The target was a helix-turn-helix transcriptional regulator from Zoogloea, possibly a single domain of the full protein. The site combined helical surface with neighbouring loops and offered acidic, basic and hydrophobic side chains. The binder was a nanobody (VHH), numbered here sequentially along its chain and not by an antibody scheme. All structures and binding effects were computed, not measured, and may be mistaken.

Target sequence: MWEDRIVCRLRNSSYRRRNGLDAAAAFGKVLRRLRRQRGLTQEQLGLESDLRRTYVSVLELGRQQPSLTTILKLAAALGEPPGALVDLAADELRRGHHKPRQS

Starting binder: EVQLAESGGGLVEPGGSLRLSCAASGRIGSSSRLGWGRQAPGKQRELVATIRSDGITRYVDSVKGRFTISRDNAKNTVYLQMNSLKPEDTAVYYCNAKDLSLASLRYTSWGQGTQVTVSS

Structure prediction before any mutation:
């Protein structure tokens, strides 16, 4: 564990820039889609979930990964089981890896 | 379980004021958030104001500066003072209680609603 952190700091700063979507970006896309499907603004979702609108924006942009607590709050506000949000994010990641190549 | 009963709705002219009250029966815990939502004809219900047990209030932009939410914990009552009412404020107004504890986040309670009509 600690050895992996040391190695990451010393030799591979680009390791964090993997091909395709990362988990934060995938979750952000799912969150925006579900919010829009329910007709909510970011402010309304923030009120429903007891989160700040700016934090909802940061999550939707994929700039920060949500904590488990945040996932629970968002799922409740959206009327979704928490597992569904995680499953959809995983599906979003798989879709990014299976995109058709242009030829 | 929390039961919520709203009162104070009615017919008022544009620019007028109303004060809504919501009596809660049952236990309102220290982690509870109280609030008011509204549902206009043909629209989904939306929260418009919330108040936490620590007194922090939040409002949607469309009512900010015109509506004031307050709570009286001794009476288990939440109020919504509505000033400068507009025709677009016409809706059924519902009292809301939500337990902010993580084990209960999916449990929320709504009252039966009280009609507010703003017209001349």
């Amino acid at each position: 564990m600690w050895e992996d952190r040391i190695v990451c700091r010393l030799r591979n700063s680009s390791y964090r820039r993997r091909n395709g979507l990362d988990a934060a970006a995938a979750f952000g896309k799912v969150l925006r889609r579900l919010r829009r499907q329910r007709g909510l603004t970011q402010e309304q979702l923030g009120l429903e979930s007891d989160l700040r609108r700016t934090y909802v924006s940061v999550l939707e942009l994929g700039r920060q990964q949500p904590s488990l607590t945040t996932i629970l709050k968002l799922a409740a506000a959206l009327g979704e089981p928490p597992g569904a949000l995680v499953d959809l994010a995983a599906d979003e990641l798989r879709r990014g890896h299976h995109k058709p190549r242009q030829s | 379980e929390v039961q919520l009963a709203e009162s104070g709705g009615g017919l008022v002219e544009p620019g007028g004021s109303l004060r809504l009250s919501c009596a809660a029966s049952g236990r309102i815990g220290s982690s509870s958030r109280l609030g008011w939502g509204r549902q206009a004809p043909g629209k989904q219900r939306e929260l418009v104001a919330t108040i936490r047990s620590d007194g922090i209030t939040r409002y949607v932009d469309s009512v900010k500066g015109r509506f004031t939410i307050s709570r009286d914990n001794a009476k288990n009552t939440v109020y919504l003072q509505m000033n400068s009412l507009k025709p677009e404020d016409t809706a059924v107004y519902y009292c809301n209680a939500k337990d902010l504890s993580l084990a209960s986040l999916r449990y929320t309670s709504w009252g039966q609603g009280t009609q507010v009509t703003v017209s001349s």

At the start, the binder's framework and first two complementarity-determining regions (CDR1 and CDR2) met the target mainly between Arg38 and Leu51. CDR3 reached target Asp50, Thr69, Leu72, Lys73 and Glu80. Each variant was made from, and compared with, the best design so far, called the incumbent. All substituted positions belonged to the binder.

## Variant 1: positions 33 and 58

This variant had isoleucine in place of Arg33 (CDR1) and glutamine in place of Arg58 (CDR2). Arg33 had hydrogen-bonded to the backbone of target Leu47, while Arg58 had packed against that leucine and bonded to the target's Leu51 backbone. The pair was predicted to be neutral and was not kept. Gln58 preserved the backbone bond, Ile33 rested on target Asp50, and binder Lys98 gained a salt bridge to target Glu48. These gains may have offset losses that included packing on target Thr69 and Lys73.

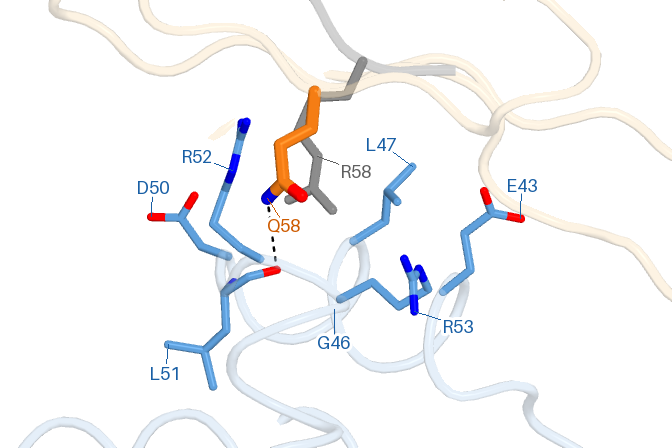
Glutamine (orange) in place of Arg58 (gray), with target residues in blue, including Leu47, Asp50 and Leu51. Only one of the repeated predictions is pictured each time, with dashes for its possible hydrogen bonds; the text goes by what most predictions agree on, which may be fewer bonds.

## Variant 2: position 102

Threonine went in place of Leu102, a CDR3 residue that had packed on target Thr69. Computed binding went down. Thr102 made no stable contact, and binder Leu105 lost its hold on target Lys73. The shorter, more polar side chain probably could not reach the helix.

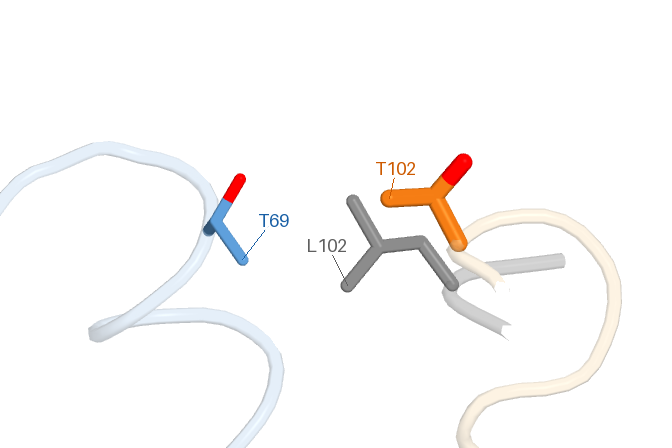
Threonine in place of Leu102, with target Thr69.

## Variant 3: positions 58 and 100

Lysine was put in place of both Arg58, which had touched target Leu47 and Leu51, and Leu100, which had lain against target Asp50 from CDR3. The variant was a poorer predicted binder. A lysine near an aspartate might have seemed attractive, but no reliable pose emerged, so neither substitution could be singled out.

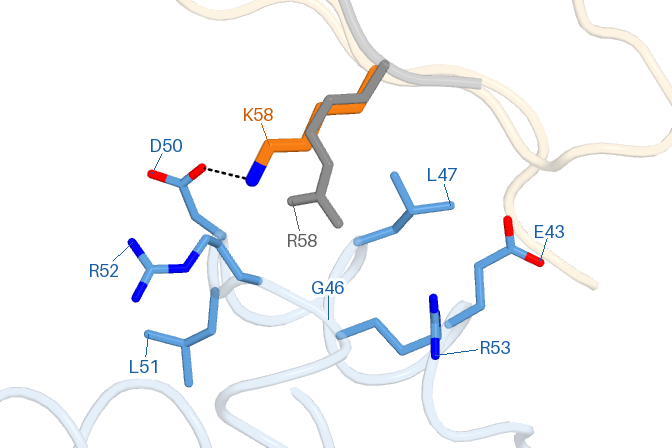
Lysine in place of Arg58, with target Leu47, Asp50, Leu51 and their neighbours.

## Variant 4: position 100

Here the only substitution was tyrosine in place of Leu100, the residue resting on target Asp50. It was predicted to be deleterious. The binder could not be placed with confidence, which left no contacts to interpret. The aromatic ring may have fitted poorly in the space leucine had occupied.

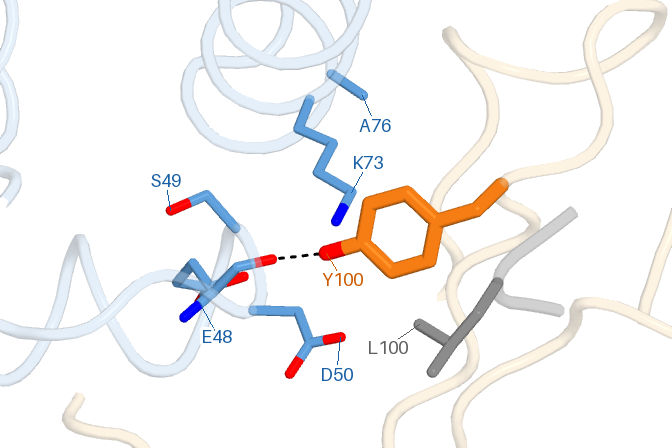
Tyrosine in place of Leu100, with target Glu48, Ser49, Asp50, Lys73 and Ala76.

## Variant 5: positions 58 and 102

Methionine in place of Arg58 was combined with tyrosine in place of Leu102. The arginine had contacted target Leu47 and Leu51, and the leucine target Thr69. This variant came out behind in the prediction, and its pose was uncertain. Methionine lacks arginine's hydrogen-bond donors and tyrosine is bulkier than leucine, so either could have contributed.

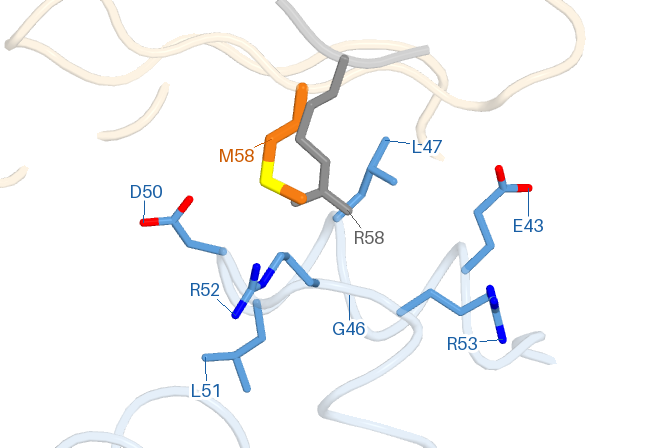
Methionine in place of Arg58, with target Leu47, Leu51 and surrounding residues.

## Variant 6: positions 58 and 59

CDR2 received tryptophan in place of Arg58 and histidine in place of Tyr59. Arg58 had engaged target Leu47 and Leu51, whereas Tyr59 had only grazed target Glu43. Computed binding fell sharply, and no dependable pose was found. A rigid indole may have been an awkward replacement for flexible arginine, though the histidine's share was unknown.

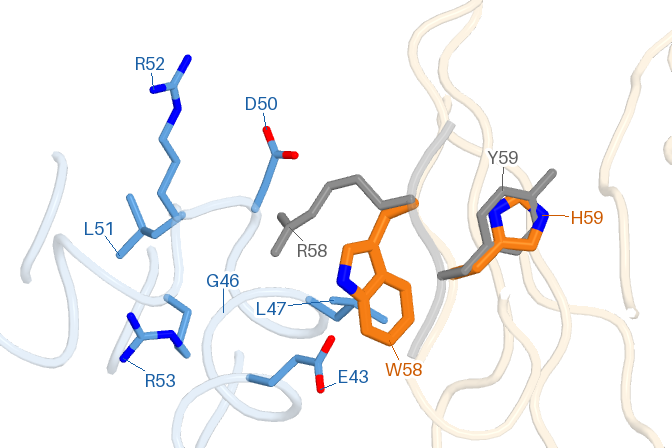
Tryptophan in place of Arg58 and histidine in place of Tyr59, laid onto the earlier design's pose near target Glu43, Leu47 and Leu51.

## Variant 7: position 106

Arg106 in CDR3 had hydrogen-bonded to the backbone of target Glu80, and this variant had leucine in its place. It scored below the incumbent in the prediction. Leu106 packed on target Ala76, and binder Lys98 gained a bond to the target's Glu48 backbone. Those contacts apparently did not make up for removing a long, polar side chain.

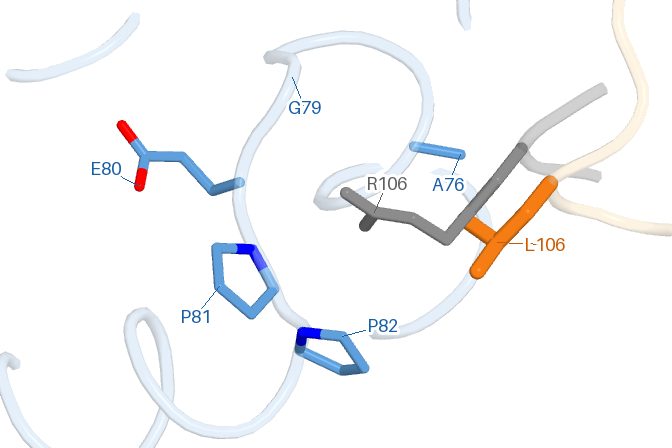
Leucine in place of Arg106, with target Ala76 and Gly79 through Pro82.

## Variant 8: positions 29 and 59

The substitutions were serine in place of Gly29 (CDR1), which had made no lasting target contact, and glutamate in place of Tyr59, which had brushed target Glu43. The result was a better predicted binder and became the incumbent. Ser29 stayed off the target, and Glu59 still only brushed Glu43. In the framework, binder Leu47 gained a backbone hydrogen bond to target Gln44, while binder Glu46 lost its bond to that residue. The contacts did not explain the gain or show which substitution mattered.

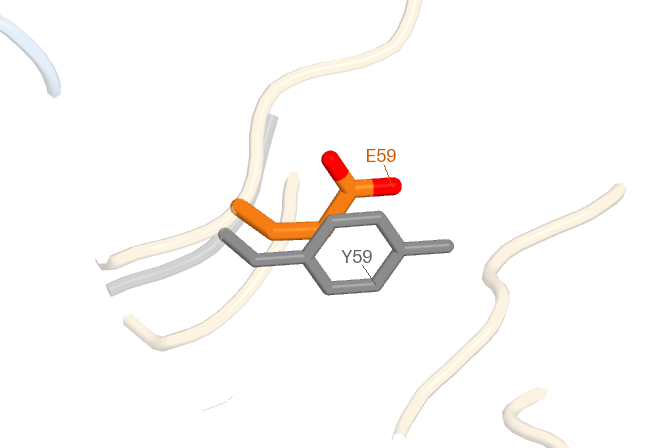
Glutamate in place of Tyr59, with no target residue close enough to be drawn.

## Variant 9: positions 33 and 106

Lysine in place of Arg33 came with tyrosine in place of Arg106. In the new incumbent, Arg33 had bonded to the target's Leu47 backbone and Arg106 had packed on target Ala76. Together they were predicted to be deleterious. Lys33 kept the bond and added a salt bridge to target Asp50, and Tyr106 spread across target Leu72, Lys73 and Ala76. However, binder Leu100 left Asp50, and framework hydrogen bonds to target Arg38 and Gln44 disappeared. The local gains may have come at the expense of the overall fit.

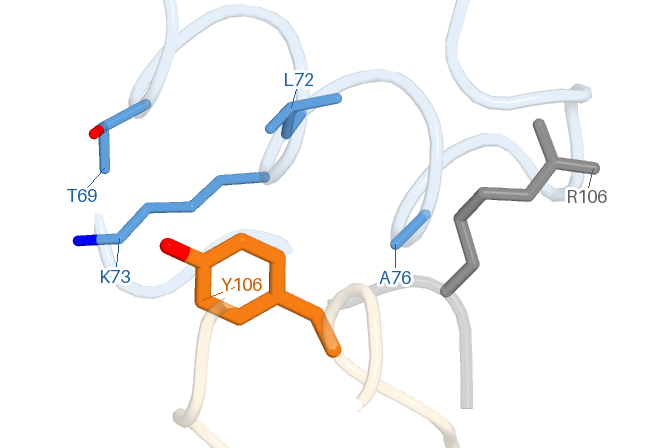
Tyrosine in place of Arg106, with the old binder laid onto the new pose beside target Thr69, Leu72, Lys73 and Ala76.

## Variant 10: positions 52 and 102

This variant carried lysine in place of Arg52 (CDR2), which had formed a salt bridge with target Asp50, and tyrosine in place of Leu102, which had rested on target Thr69. Computed binding dropped. Lys52 kept the bridge, while Tyr102 hydrogen-bonded to Thr69 and packed on it and target Leu72. Yet binder Leu100 again lost Asp50, and binder Gln44 lost its bond to target Arg38. The larger ring might have shifted the binder, but the pairing left that unproven.

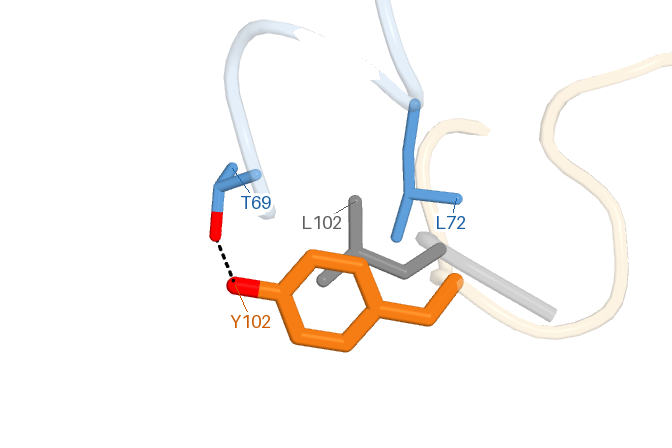
Tyrosine in place of Leu102, with target Thr69 and Leu72.

## Variant 11: positions 50 and 102

Serine was placed at Thr50 (CDR2), which had lightly touched target Leu47, and phenylalanine in place of Leu102, the partner of target Thr69. The variant came out far behind in the prediction, with no trustworthy pose. All three variants with an aromatic residue at 102 had now fared poorly, although each carried a second substitution.

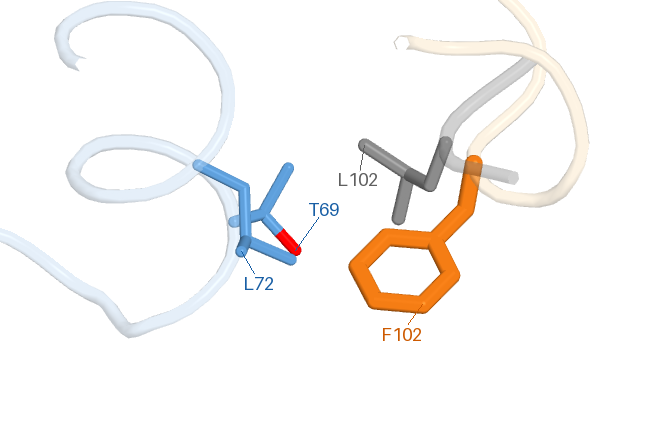
Phenylalanine in place of Leu102, with target Thr69 and Leu72.

## Variant 12: position 100

Valine in place of Leu100 shortened the side chain that had packed on target Asp50. This gave a poorer predicted binder. Val100 had no persistent target contact, and binder Gln44 lost its bond to the target's Gly39 backbone, although binder Lys98 gained one to that of Glu48. Hydrophobicity without leucine's reach seemed insufficient.

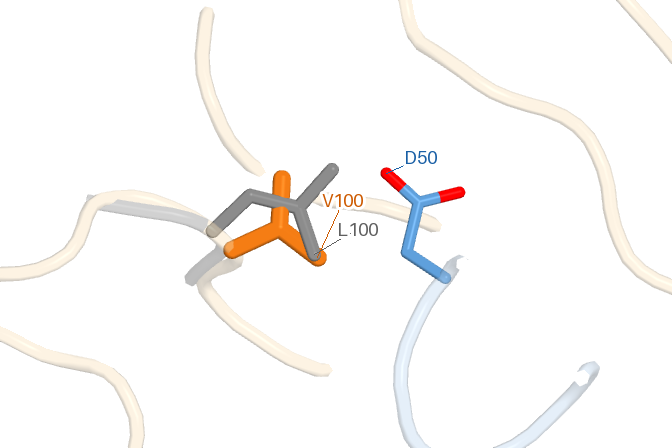
Valine in place of Leu100, with target Asp50.

## Variant 13: position 108

Asparagine went in place of Thr108, a CDR3 residue with no regular target contact. Computed binding was essentially unchanged, and the incumbent stayed. Asn108 only skimmed target Glu48, consistent with a position at the rim of the interface.

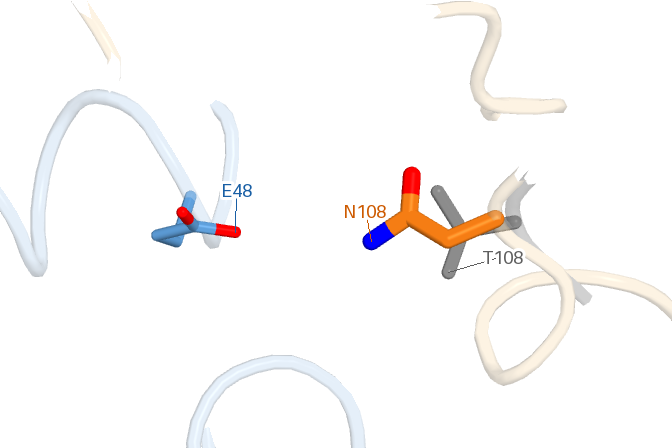
Asparagine in place of Thr108, with target Glu48.

## Variant 14: position 32

Ser32 in CDR1 had made no stable contact with the target, and isoleucine was tried in its place. The substitution was predicted to be beneficial and was carried forward. Ile32 did not engage the target either, so the contacts offered no explanation. A branched, hydrophobic side chain might have steadied the binder's own loops.

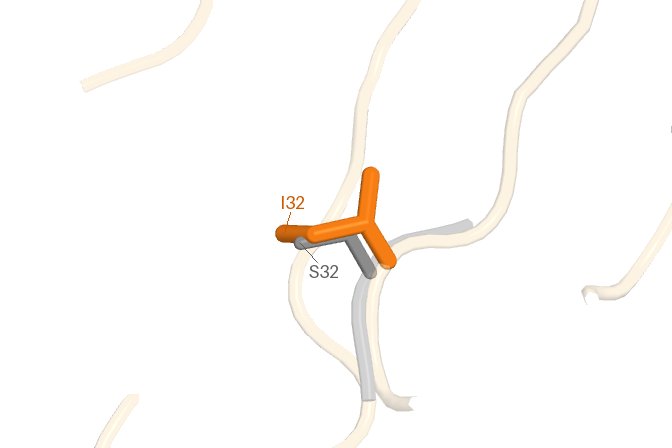
Isoleucine in place of Ser32, with no target residue near enough to be drawn.

## Variant 15: position 105

This variant had isoleucine in place of Leu105, the CDR3 residue that had covered target Leu72, Lys73 and Ala76. It came out level in the prediction and was not adopted. Ile105 retained Lys73 and Ala76 but lost Leu72, suggesting that this helical patch tolerated either branching pattern.

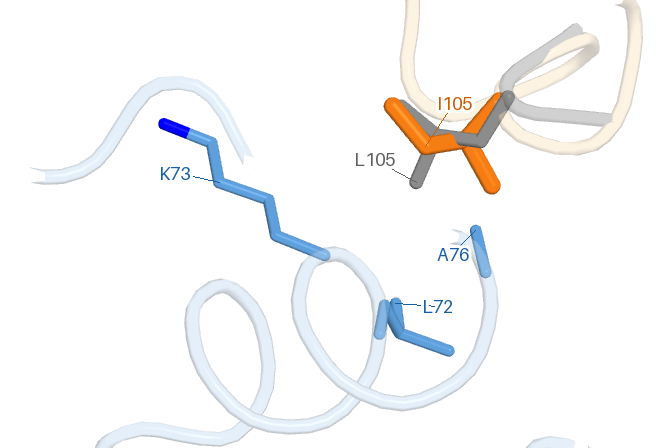
Isoleucine in place of Leu105, with target Leu72, Lys73 and Ala76.

## Variant 16: positions 100 and 102

Asparagine in place of Leu100 accompanied methionine in place of Leu102. The leucines had packed on target Asp50 and Thr69, respectively. The variant was a much poorer predicted binder. Met102 still reached Thr69, but Asn100 scarcely met Asp50. Binder Leu105 also lost target Ala76, and binder Gln44 lost target Gly39. Weaker packing at 100 was a plausible cause, though methionine could have contributed.

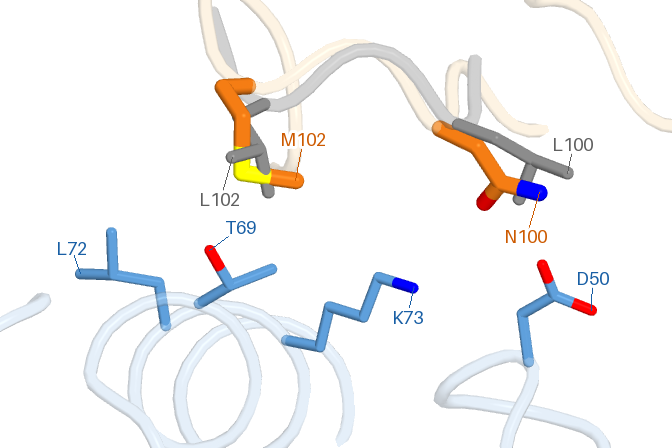
Asparagine in place of Leu100 and methionine in place of Leu102, with target Asp50, Thr69, Leu72 and Lys73.

## Variant 17: position 100

Methionine alone was put in place of Leu100, which had lain against target Asp50. Computed binding went down. Met100 still packed on Asp50, and binder Val60 gained packing on target Leu47, so the contacts did not account for the decline. Taken with the other substitutions here, this suggested that leucine's particular branched shape mattered.

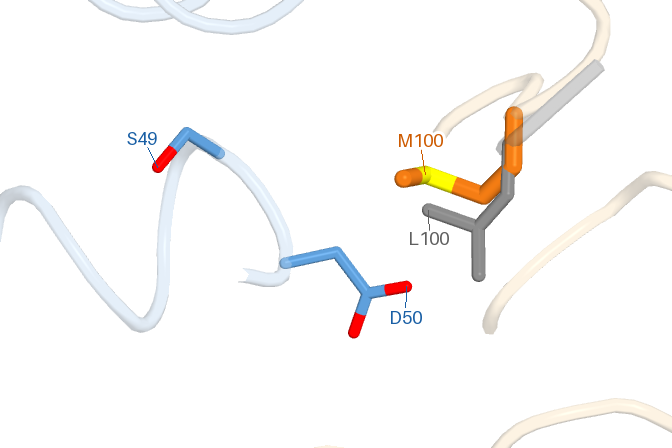
Methionine in place of Leu100, with target Ser49 and Asp50.

## Variant 18: positions 52 and 108

Lysine in place of Arg52 was paired with asparagine in place of Thr108. Arg52 had formed the salt bridge to target Asp50, and Thr108 had lacked a steady contact. The variant scored above the incumbent in the prediction and replaced it. Lys52 maintained the bridge, and Asn108 lightly touched target Glu48. Asparagine alone had been neutral in an earlier incumbent, which hinted at a role for lysine, but lysine was never tested alone and the contacts had hardly changed.

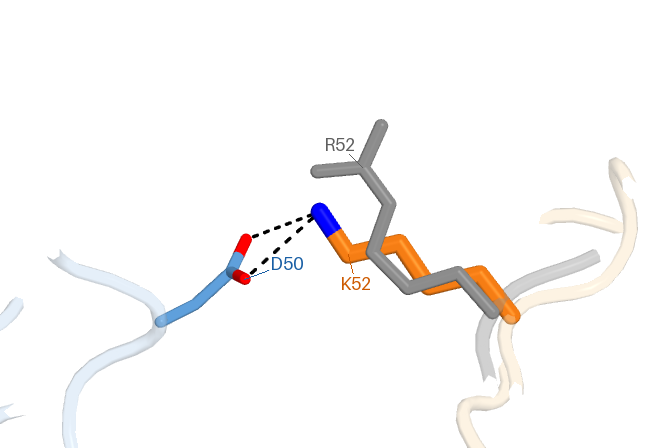
Lysine in place of Arg52, with target Asp50.

## What the target asked of a binder

The best design was variant 18, a far better predicted binder than the start, with a confidently modelled interface. It carried the substitutions Ser29, Ile32, Lys52, Glu59 and Asn108.

Final binder: EVQLAESGGGLVEPGGSLRLSCAASGRISSSIRLGWGRQAPGKQRELVATIKSDGITREVDSVKGRFTISRDNAKNTVYLQMNSLKPEDTAVYYCNAKDLSLASLRYNSWGQGTQVTVSS

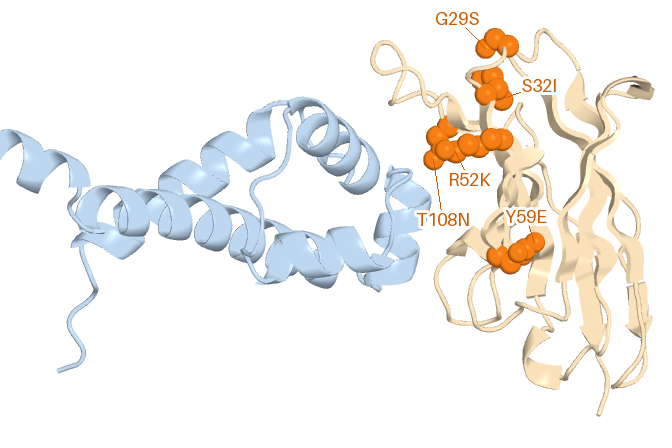
The final complex, with the target pale blue, the binder pale orange and the side chains that differ from the start as orange spheres.

The predictions favored three aliphatic contacts from CDR3: leucine at 100 against target Asp50, leucine at 102 against target Thr69, and leucine or isoleucine at 105 on the helix bearing target Lys73 and Ala76. They also favored keeping a positive charge at 52 opposite Asp50. Arg33 and Arg58 donated hydrogen bonds to the backbone of target Leu47 and Leu51, although a variant with isoleucine and glutamine there held level.

The framework, never substituted, supplied the rest. Binder Gln44 bonded to the backbone of target Arg38 and Gly39, binder Leu47 packed on target Leu47 and Glu48, and binder Val60 and Asp61 met target Glu43, the aspartate despite its like charge.

The predictions argued against replacing Leu100, shortening Leu102 or making Arg106 hydrophobic. Less certainly, because the substitutions came in pairs, they disfavored aromatic residues at 102 and lysine, methionine or tryptophan at 58. Extra contacts often failed to help. The computed gains came from variants that preserved the main contacts while changing residues at or beyond the rim, in one case alongside a conservative exchange in the salt bridge.